# Designing an Antibody Fv Against a Rathayibacter ArsR-Type Protein

The target is an HTH arsR-type domain-containing protein from an unclassified Rathayibacter.

Target sequence: MTTRDSFELPDDVLAASDAFGNRVRLAIIDFLVQSGPSTRGAIASALSVNLKTLQFHLAGLRSLGILRVRALQASTGDWHRQEYVLDRARLDVLVLALQEWSAPPQS

Starting Fv, numbered sequentially along each chain: VH: EVQLQQSGPELVQPGASVKISCKTSGYTYTSYIMHWVKQSHGKSLEWIGGIFSSIGKASYKQSFKDKATLTVDKSSSTAYMELNSLTSEDSAVYYCATGNLFYWGQGTLVTVSA VL: DILLTQSPAILSVSPGERVSFSCRASQSVNYELHWFQQRINGSPRLLIEYASSLQSGIPSRFSGSGSGTDFTLTINSVESEDIADYYCQQYLQPPLTFGSGTKLEIK

Computed backbone of the complex, before any changes:
């Protein structure tokens, strides 16, 4: 028996709780909504959050599908600077899941 | 590899209905929004509406509310758009798209003989 | 509804030239402005999301800039394979809207 099933909630509702149930994660999402694609350093500076804490939450949001990582084309070599990009489709799905889950039952 | 495979072209008479299918394969998530887009010959792209695959809830551009009906069959990963009361103005290529409009079907040509 | 106005309707350039496509939104879309390429008989292809984030597999000669209401797509050195229609698109709010498009021709 796994602990996740003990809550008996839809998977998308649980994912939304993981994405939106943390102040740092909400601040990251808000910043990317307002500022567009941004580097880890830019996010850390804007939010005044240390890089280790930020990296933990960026990884969490990435595993939930809320963020994607893109390589910057102007960088030298095969990889270099990366930017985080909000996945609007995934964000919208999780918001809709919460809306539908919390709606009054149909008669 | 994510693929959206649409049903083939349709030649129909005015007043008829047509139902276009869009089968999704290879997509990471089982919950997604499927968008439908119209492109008349030589014209721009026009969003028709979108459907939330997990519960089948659809939203529509106002001008298409009485024209299009969006449905989804989650068990077959297939979305549908039905167009009713067809006129020559409905002749167009119709696309399905998902993943922030990153993944597109190949398009379905609907020709309404007038 | 958010109206996207593209100009010019047609761009006619020689190979190797730099070309820029303009898109103006009737109200701010922040960074939710995306660029698509459509070759004859093809489906739309996402080139740039969030004004400036280049999709994987798109040549580095493509770039995007802008925020709010004024956006630009640039091809640094036009190649014959770039002959296509180009559309801007906003995903900020329904109804999702596309610009009227700019046709790129090679002299």
């Amino acid at each position: 028996m796994t602990t996740r099933d003990s809550f008996e909630l839809p998977d998308d509702v649980l994912a939304a709780s993981d994405a939106f149930g943390n102040r740092v994660r909400l601040a990251i999402i808000d910043f990317l909504v307002q500022s567009g694609p941004s580097t880890r350093g830019a996010i850390a500076s804007a939010l005044s959050v240390n890089l280790k804490t930020l990296q933990f939450h960026l990884a969490g949001l990435r595993s939930l599908g809320i963020l994607r990582v893109r390589a910057l084309q102007a960088s030298t070599g095969d990889w270099h600077r990366q930017e985080y990009v909000l996945d609007r489709a995934r964000l919208d799905v999780l918001v809709l899941a919460l809306q539908e889950w919390s709606a009054p039952p149909q008669s | 590899e994510v693929q959206l495979q649409q049903s083939g072209p349709e030649l129909v008479q005015p007043g008829a209905s047509v139902k276009i299918s869009c089968k999704t394969s290879g997509y990471t998530y089982t919950s997604y929004i499927m968008h439908w887009v119209k492109q008349s010959h030589g014209k721009s792209l026009e969003w028709i509406g979108g459907i939330f695959s997990s519960i089948g809830k659809a939203s529509y551009k106002q001008s298409f509310k009485d024209k299009a009906t969006l449905t989804v069959d989650k068990s077959s990963s297939t979305a549908y758009m039905e167009l009713n009361s067809l006129t020559s103005e409905d002749s167009a290529v119709y696309y399905c798209a998902t993943g922030n409009l990153f993944y597109w079907g190949q398009g379905t040509l609907v020709t309404v003989s007038a | 509804d958010i109206l996207l106005t593209q100009s010019p309707a047609i761009l006619s350039v020689s190979p190797g030239e730099r070309v820029s496509f303009s898109c103006r939104a009737s109200q701010s879309v922040n960074y939710e402005l995306h660029w698509f390429q459509q070759r004859i008989n093809g489906s739309p292809r996402l080139l740039i999301e969030y004004a400036s984030s280049l999709q994987s597999g798109i040549p580095s000669r493509f770039s995007g800039s802008g925020s709010g209401t004024d956006f630009t797509l640039t091809i640094n050195s036009v190649e014959s394979e770039d002959i296509a229609d180009y559309y801007c698109q906003q995903y900020l709010q329904p109804p999702l809207t596309f610009g009227s498009g700019t046709k790129l021709e090679i002299k």

All structures and outcomes here are computed rather than measured, with each mutation's effect inferred from how a model rates the predicted interface.

## 1. Heavy Y29G

Heavy Y29, in CDR-H1, rests against target R90. What happens when glycine replaces it?

Result: The variant ranks far worse than the starting design, which remains the current lead. The model finds no reliable binding pose, perhaps because glycine removes the contact and loosens the loop.

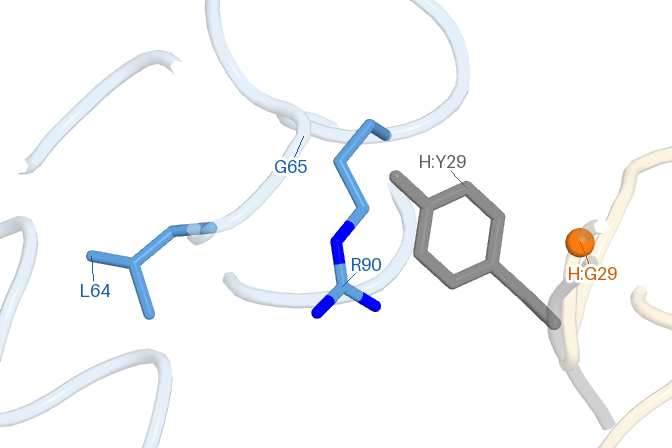
Heavy Y29G near target L64, G65 and R90, with the old side chain gray, the new one orange and target residues blue. Dashes in these pictures mark polar contacts in a single prediction; the description keeps to bonds found in a majority of the models.

## 2. Light E49D and S53N

Light E49, in the framework, forms salt bridges with target R68 and R70 and touches V85. Light S53, in CDR-L2, touches target P37. How do a shorter acid and a larger polar residue fare together?

Result: The pair scores far below the current lead and cannot be placed with confidence. Aspartate may fall short of the arginines, but neither mutation can be blamed alone.

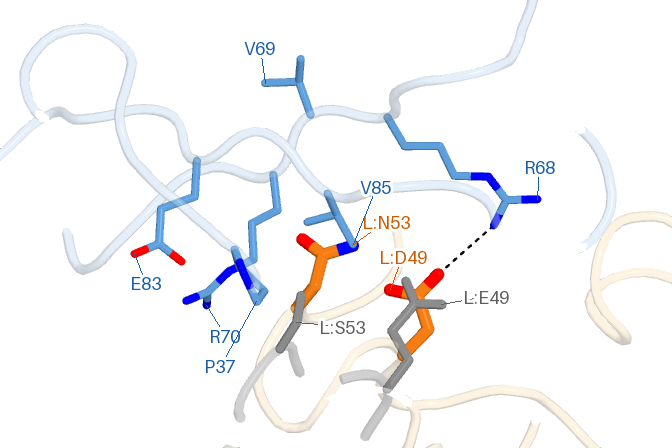
Light E49D and S53N with target P37, R68, R70, E83 and V85.

## 3. Light Y31H

Light Y31, in CDR-L1, lies across target Q34, S35 and G36. What does histidine's smaller ring do here?

Result: The ranking is about the same, and tyrosine stays. Histidine covers target S35 and G36 but loses Q34, suggesting that a smaller ring provides most of the useful packing.

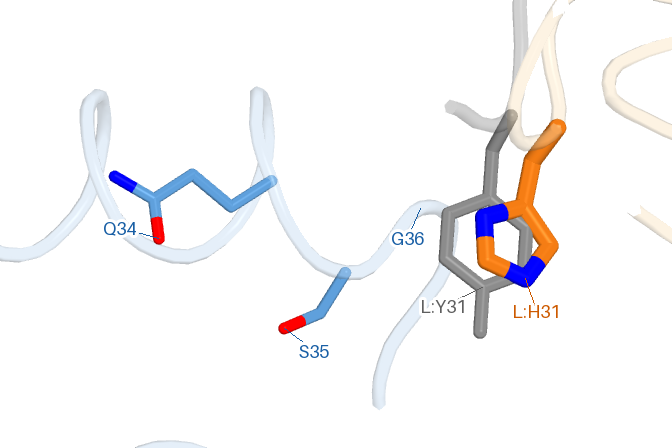
Light Y31H beside target Q34, S35 and G36.

## 4. Heavy Y29F

Heavy Y29 contacts target R90. What follows if it keeps its ring and loses only its hydroxyl?

Result: By the model, this variant is far less likely to bind than the current lead, and its pose is uncertain. The ring alone seems insufficient, which points to a role for the polar tip.

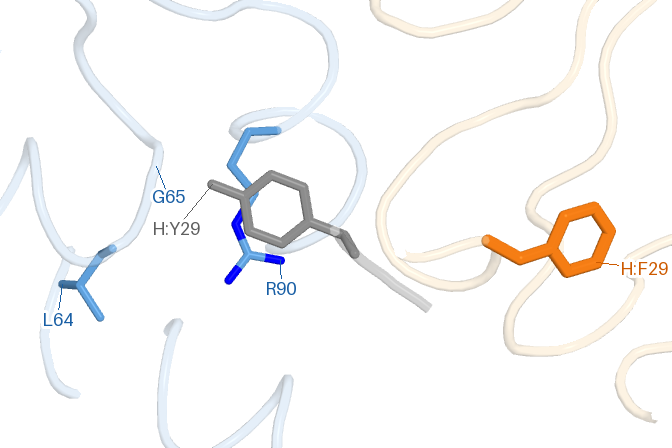
Heavy Y29F laid onto the earlier design's pose, near target L64, G65 and R90.

## 5. Light Y31V

How does a short, branched valine compare with light Y31 against target Q34, S35 and G36?

Result: It underperforms the current lead in silico, with no dependable pose. Since histidine is tolerated, a flat ring may suit this stretch, where the target's glycine leaves the backbone accessible.

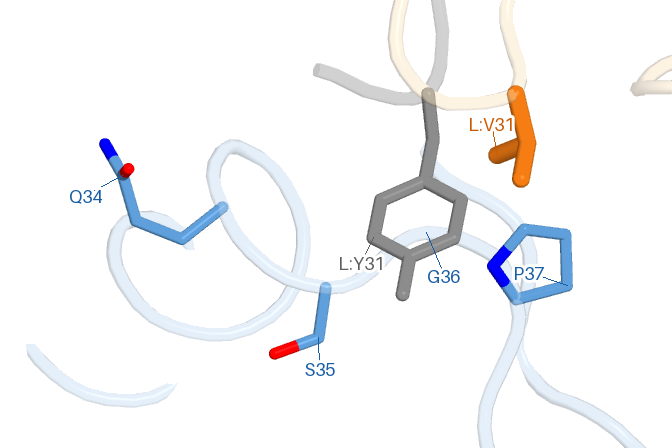
Light Y31V beside target Q34, S35, G36 and P37.

## 6. Heavy Y29R

Heavy Y29 still leans on target R90. What happens with a long, positively charged arginine in its place?

Result: The variant outperforms the starting design in silico and becomes the current lead. Heavy R29 forms a salt bridge with target D87, while light E49 loses contact with target V85. Taken with glycine and phenylalanine, this suggests that the position needs both reach and a hydrogen bond donor, with charge a further benefit.

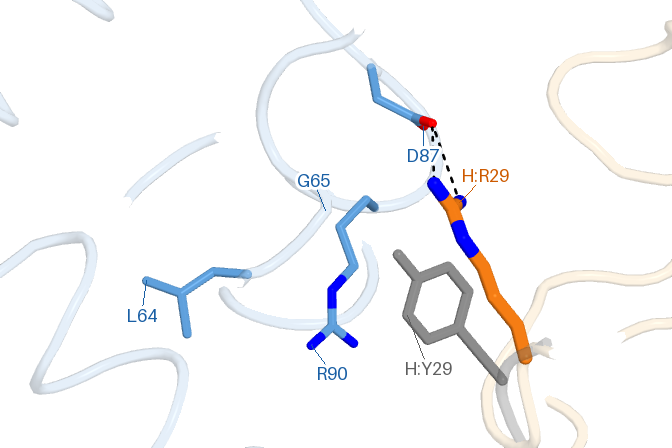
Heavy Y29R with target L64, G65, D87 and R90.

## 7. Light P94M

Light P94, in CDR-L3, makes no consistent contact with the target. Does changing it to methionine matter?

Result: The variant ranks better, so light P94M joins heavy Y29R in the current lead. Methionine makes no consistent contact either, leaving the gain unexplained. Releasing proline's backbone constraint might let the loop settle differently.

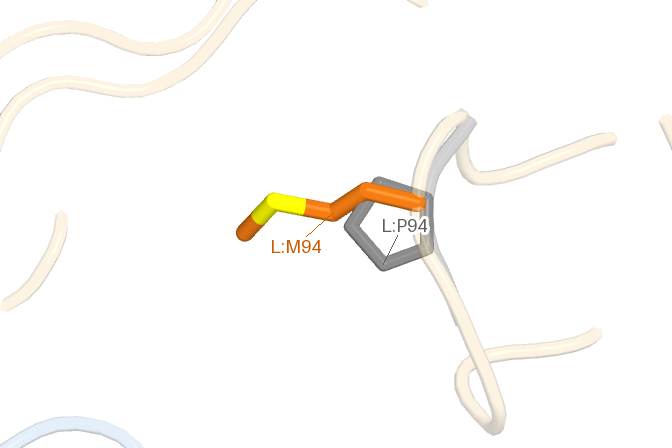
Light P94M, with no target residue close enough to be drawn.

## 8. Heavy I55F

In the current lead, heavy I55 of CDR-H2 sits against target L96 and E100. How does this helix receive a larger, aromatic side chain?

Result: The variant scores below the current lead. Phenylalanine touches target A97 and E100. Heavy I33 picks up target L96 and heavy F52 picks up A97, but light S53 loses its hydrogen bond to target E83. The ring may shift the Fv, adding packing at the expense of a polar contact elsewhere.

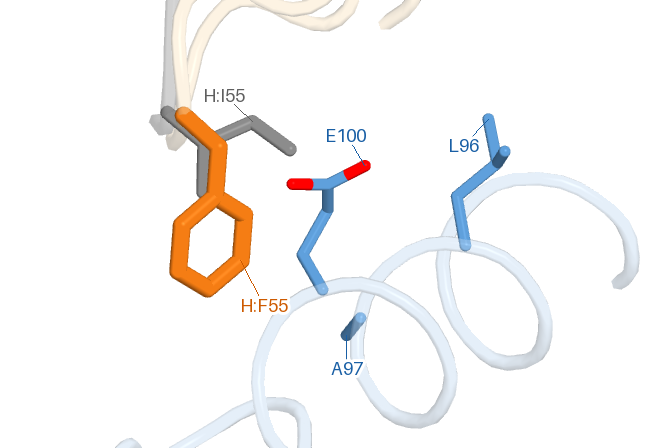
Heavy I55F against target L96, A97 and E100.

## 9. Light N30R

Light N30, in CDR-L1, only grazes target V33 and Q34. What does arginine's extra length bring?

Result: It ranks far worse than the current lead. Arginine merely brushes the same residues, and neighboring light Y31 loses its packing against target Q34. These small changes do not explain so large a drop.

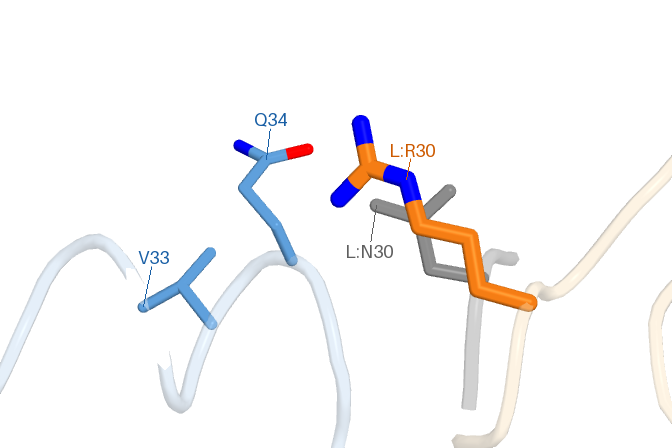
Light N30R near target V33 and Q34.

## 10. Light S53Y

Light S53 now hydrogen bonds to target R70 and E83. What if its hydroxyl is carried on a tyrosine ring?

Result: The model makes binding far less likely than for the current lead and settles on no trustworthy pose. Tyrosine is probably too bulky to reproduce serine's close hydrogen bonds.

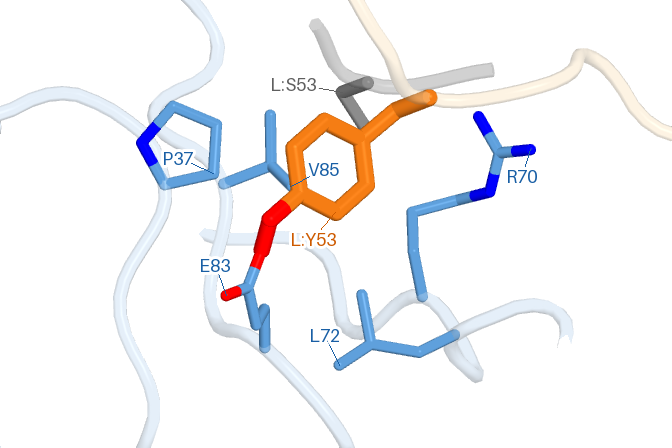
Light S53Y among target P37, R70, L72, E83 and V85.

## 11. Heavy G99H and light S52K

Neither heavy G99, in CDR-H3, nor light S52, in CDR-L2, holds a stable contact with the target. What comes of enlarging both?

Result: The variant scores above the current lead and replaces it, carrying both mutations forward. Heavy H99 hydrogen bonds to target D87 and the backbone of R90, and packs against A89 and R90. Light K52 forms a salt bridge with target E83, lies against P37 and hydrogen bonds to its backbone.

In exchange, heavy N100 loses hydrogen bonds to target D87 and the A89 backbone, though heavy I33 gains contact with A89. Heavy R29 loses a bond to the target G65 backbone and sits near the like charges of R68 and R90. The new contacts seem to outweigh these costs, but the credit cannot be divided between the mutations.

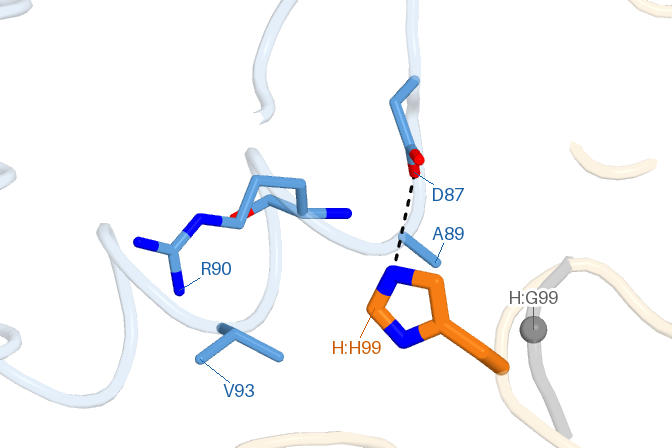
Heavy G99H with target D87, A89, R90 and V93.

## 12. Light Q55A

Light Q55, in CDR-L2, initially hydrogen bonds to target R70 but now only skims it. What does trimming it to alanine do?

Result: The variant scores about level with the current lead, and glutamine is kept. Alanine also skims target R70, so the amide appears to contribute little at this stage.

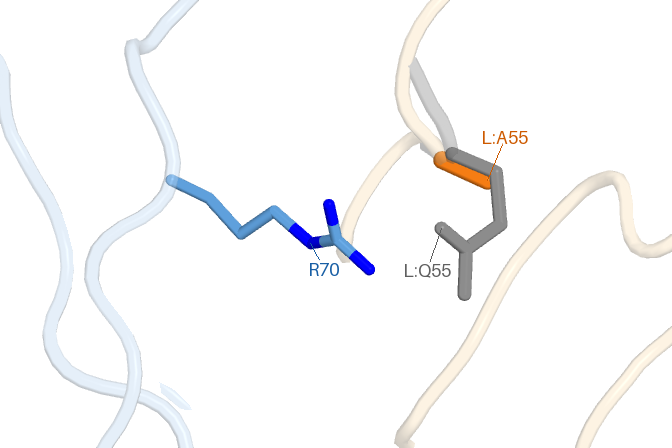
Light Q55A near target R70.

## 13. Light S53Y beside light K52

Light S53 now makes only glancing contact with target P37, R70 and V85. How does tyrosine fare in this changed setting?

Result: In silico, it underperforms the current lead. Tyrosine packs against target P37, R70, L72 and E83 and hydrogen bonds to E83, and heavy R29 moves clear of target R68. However, light Y31 loses target Q34, and light Y50 loses its packing against target L86. Fitting the ring may disturb more valuable contacts.

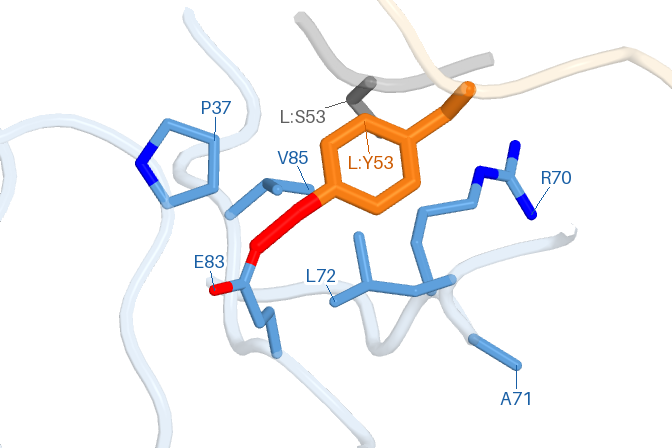
Light S53Y among target P37, R70, A71, L72, E83 and V85.

## 14. Light N30R with heavy H99 and light K52

Light N30 still lies at the fringe of target V33 and Q34. What does arginine do in the current lead?

Result: The ranking hardly moves, and asparagine stays. Arginine now packs against target V33 and Q34 but approaches the positive R88, so packing and repulsion may cancel. The same mutation's cost evidently depends on the surrounding design.

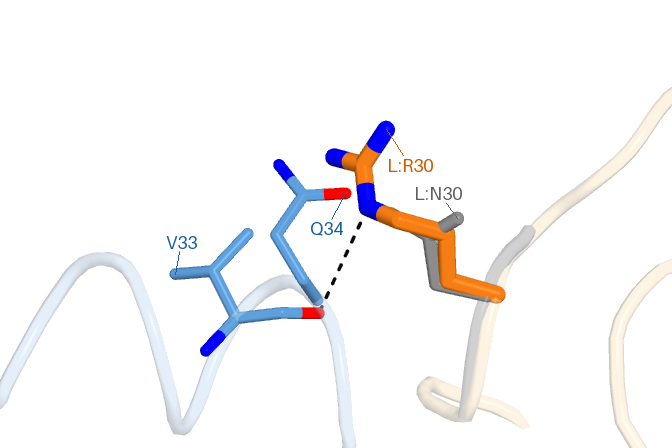
Light N30R beside target V33 and Q34.

## 15. Light Y31A

Light Y31 continues to cover target Q34, S35 and G36. What happens when only a methyl group remains?

Result: The variant ranks worse than the current lead. Alanine scarcely reaches target G36. Heavy H99 loses its bond to target D87, while heavy N100 regains D87 and A89, and heavy R29 leaves the nearby target arginines. As with valine, the missing ring is the likeliest cause.

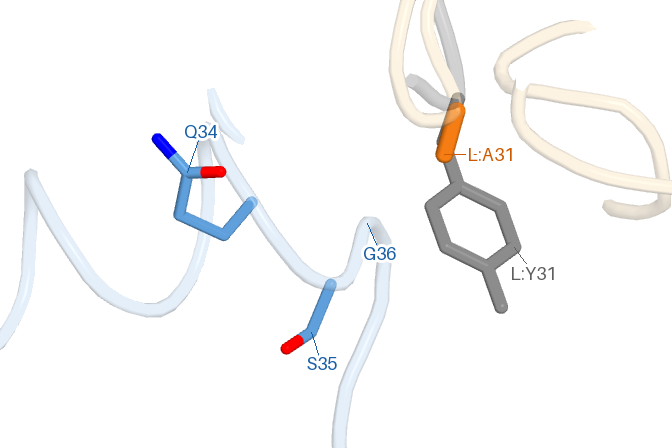
Light Y31A beside target Q34, S35 and G36.

## 16. Heavy S31T

Heavy S31, in CDR-H1, hydrogen bonds to target D12. What is the effect of threonine's added methyl group?

Result: By the model, the variant is less likely to bind than the current lead, so serine stays. Threonine keeps the bond, packs against target D12 and adds a hydrogen bond to R90. The contacts do not account for the decline.

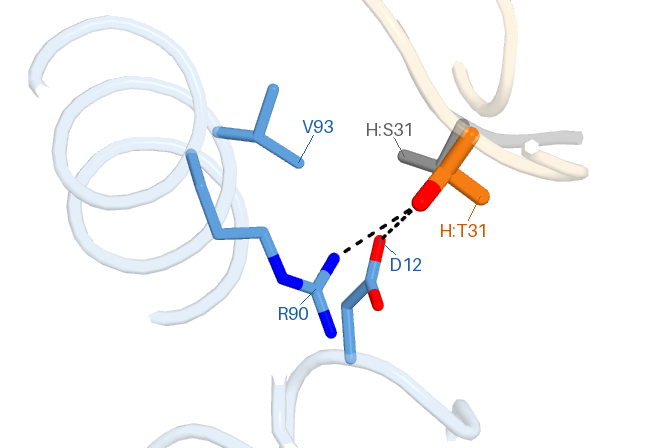
Heavy S31T with target D12, R90 and V93.

## What this target wants from a binder

The best design carries heavy Y29R and G99H with light S52K and P94M. It ranks far better than the starting design, and its interface is predicted with confidence.

Final Fv: VH: EVQLQQSGPELVQPGASVKISCKTSGYTRTSYIMHWVKQSHGKSLEWIGGIFSSIGKASYKQSFKDKATLTVDKSSSTAYMELNSLTSEDSAVYYCATHNLFYWGQGTLVTVSA VL: DILLTQSPAILSVSPGERVSFSCRASQSVNYELHWFQQRINGSPRLLIEYAKSLQSGIPSRFSGSGSGTDFTLTINSVESEDIADYYCQQYLQMPLTFGSGTKLEIK

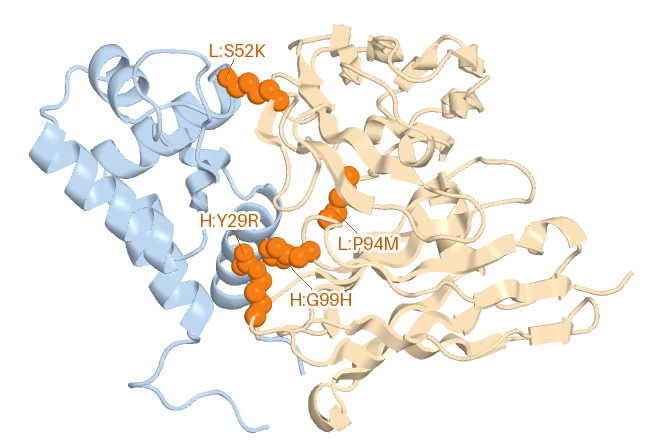
The final complex, with the target pale blue, the binder pale orange and side chains that differ from the start as orange spheres.

The predictions favor polar partners around target D87: arginine at heavy 29 and histidine at heavy 99, the latter tested only together with light K52, which reaches target E83. Further salt bridges join light E49 to target R68 and R70, light E32 to target R88, and heavy K57 to target E100, though none is tested in isolation.

For packing, they favor a flat ring at light 31 over target S35 and G36. The modelled interface also relies on aromatic light Y50 against target P37, V85 and L86, light Y91 against target R88 and A89, and hydrophobic heavy I33, F52 and I55 along the target helix from A89 to E100. Methionine is preferred to proline at light 94, despite making no steady contact.

The predictions disfavor glycine or phenylalanine at heavy 29, small aliphatic residues at light 31, and light E49D combined with S53N. Arginine at light 30 is neutral at best. They also favor keeping light S53, heavy S31 and heavy I55, where the larger replacements tried rank worse even when they add contacts.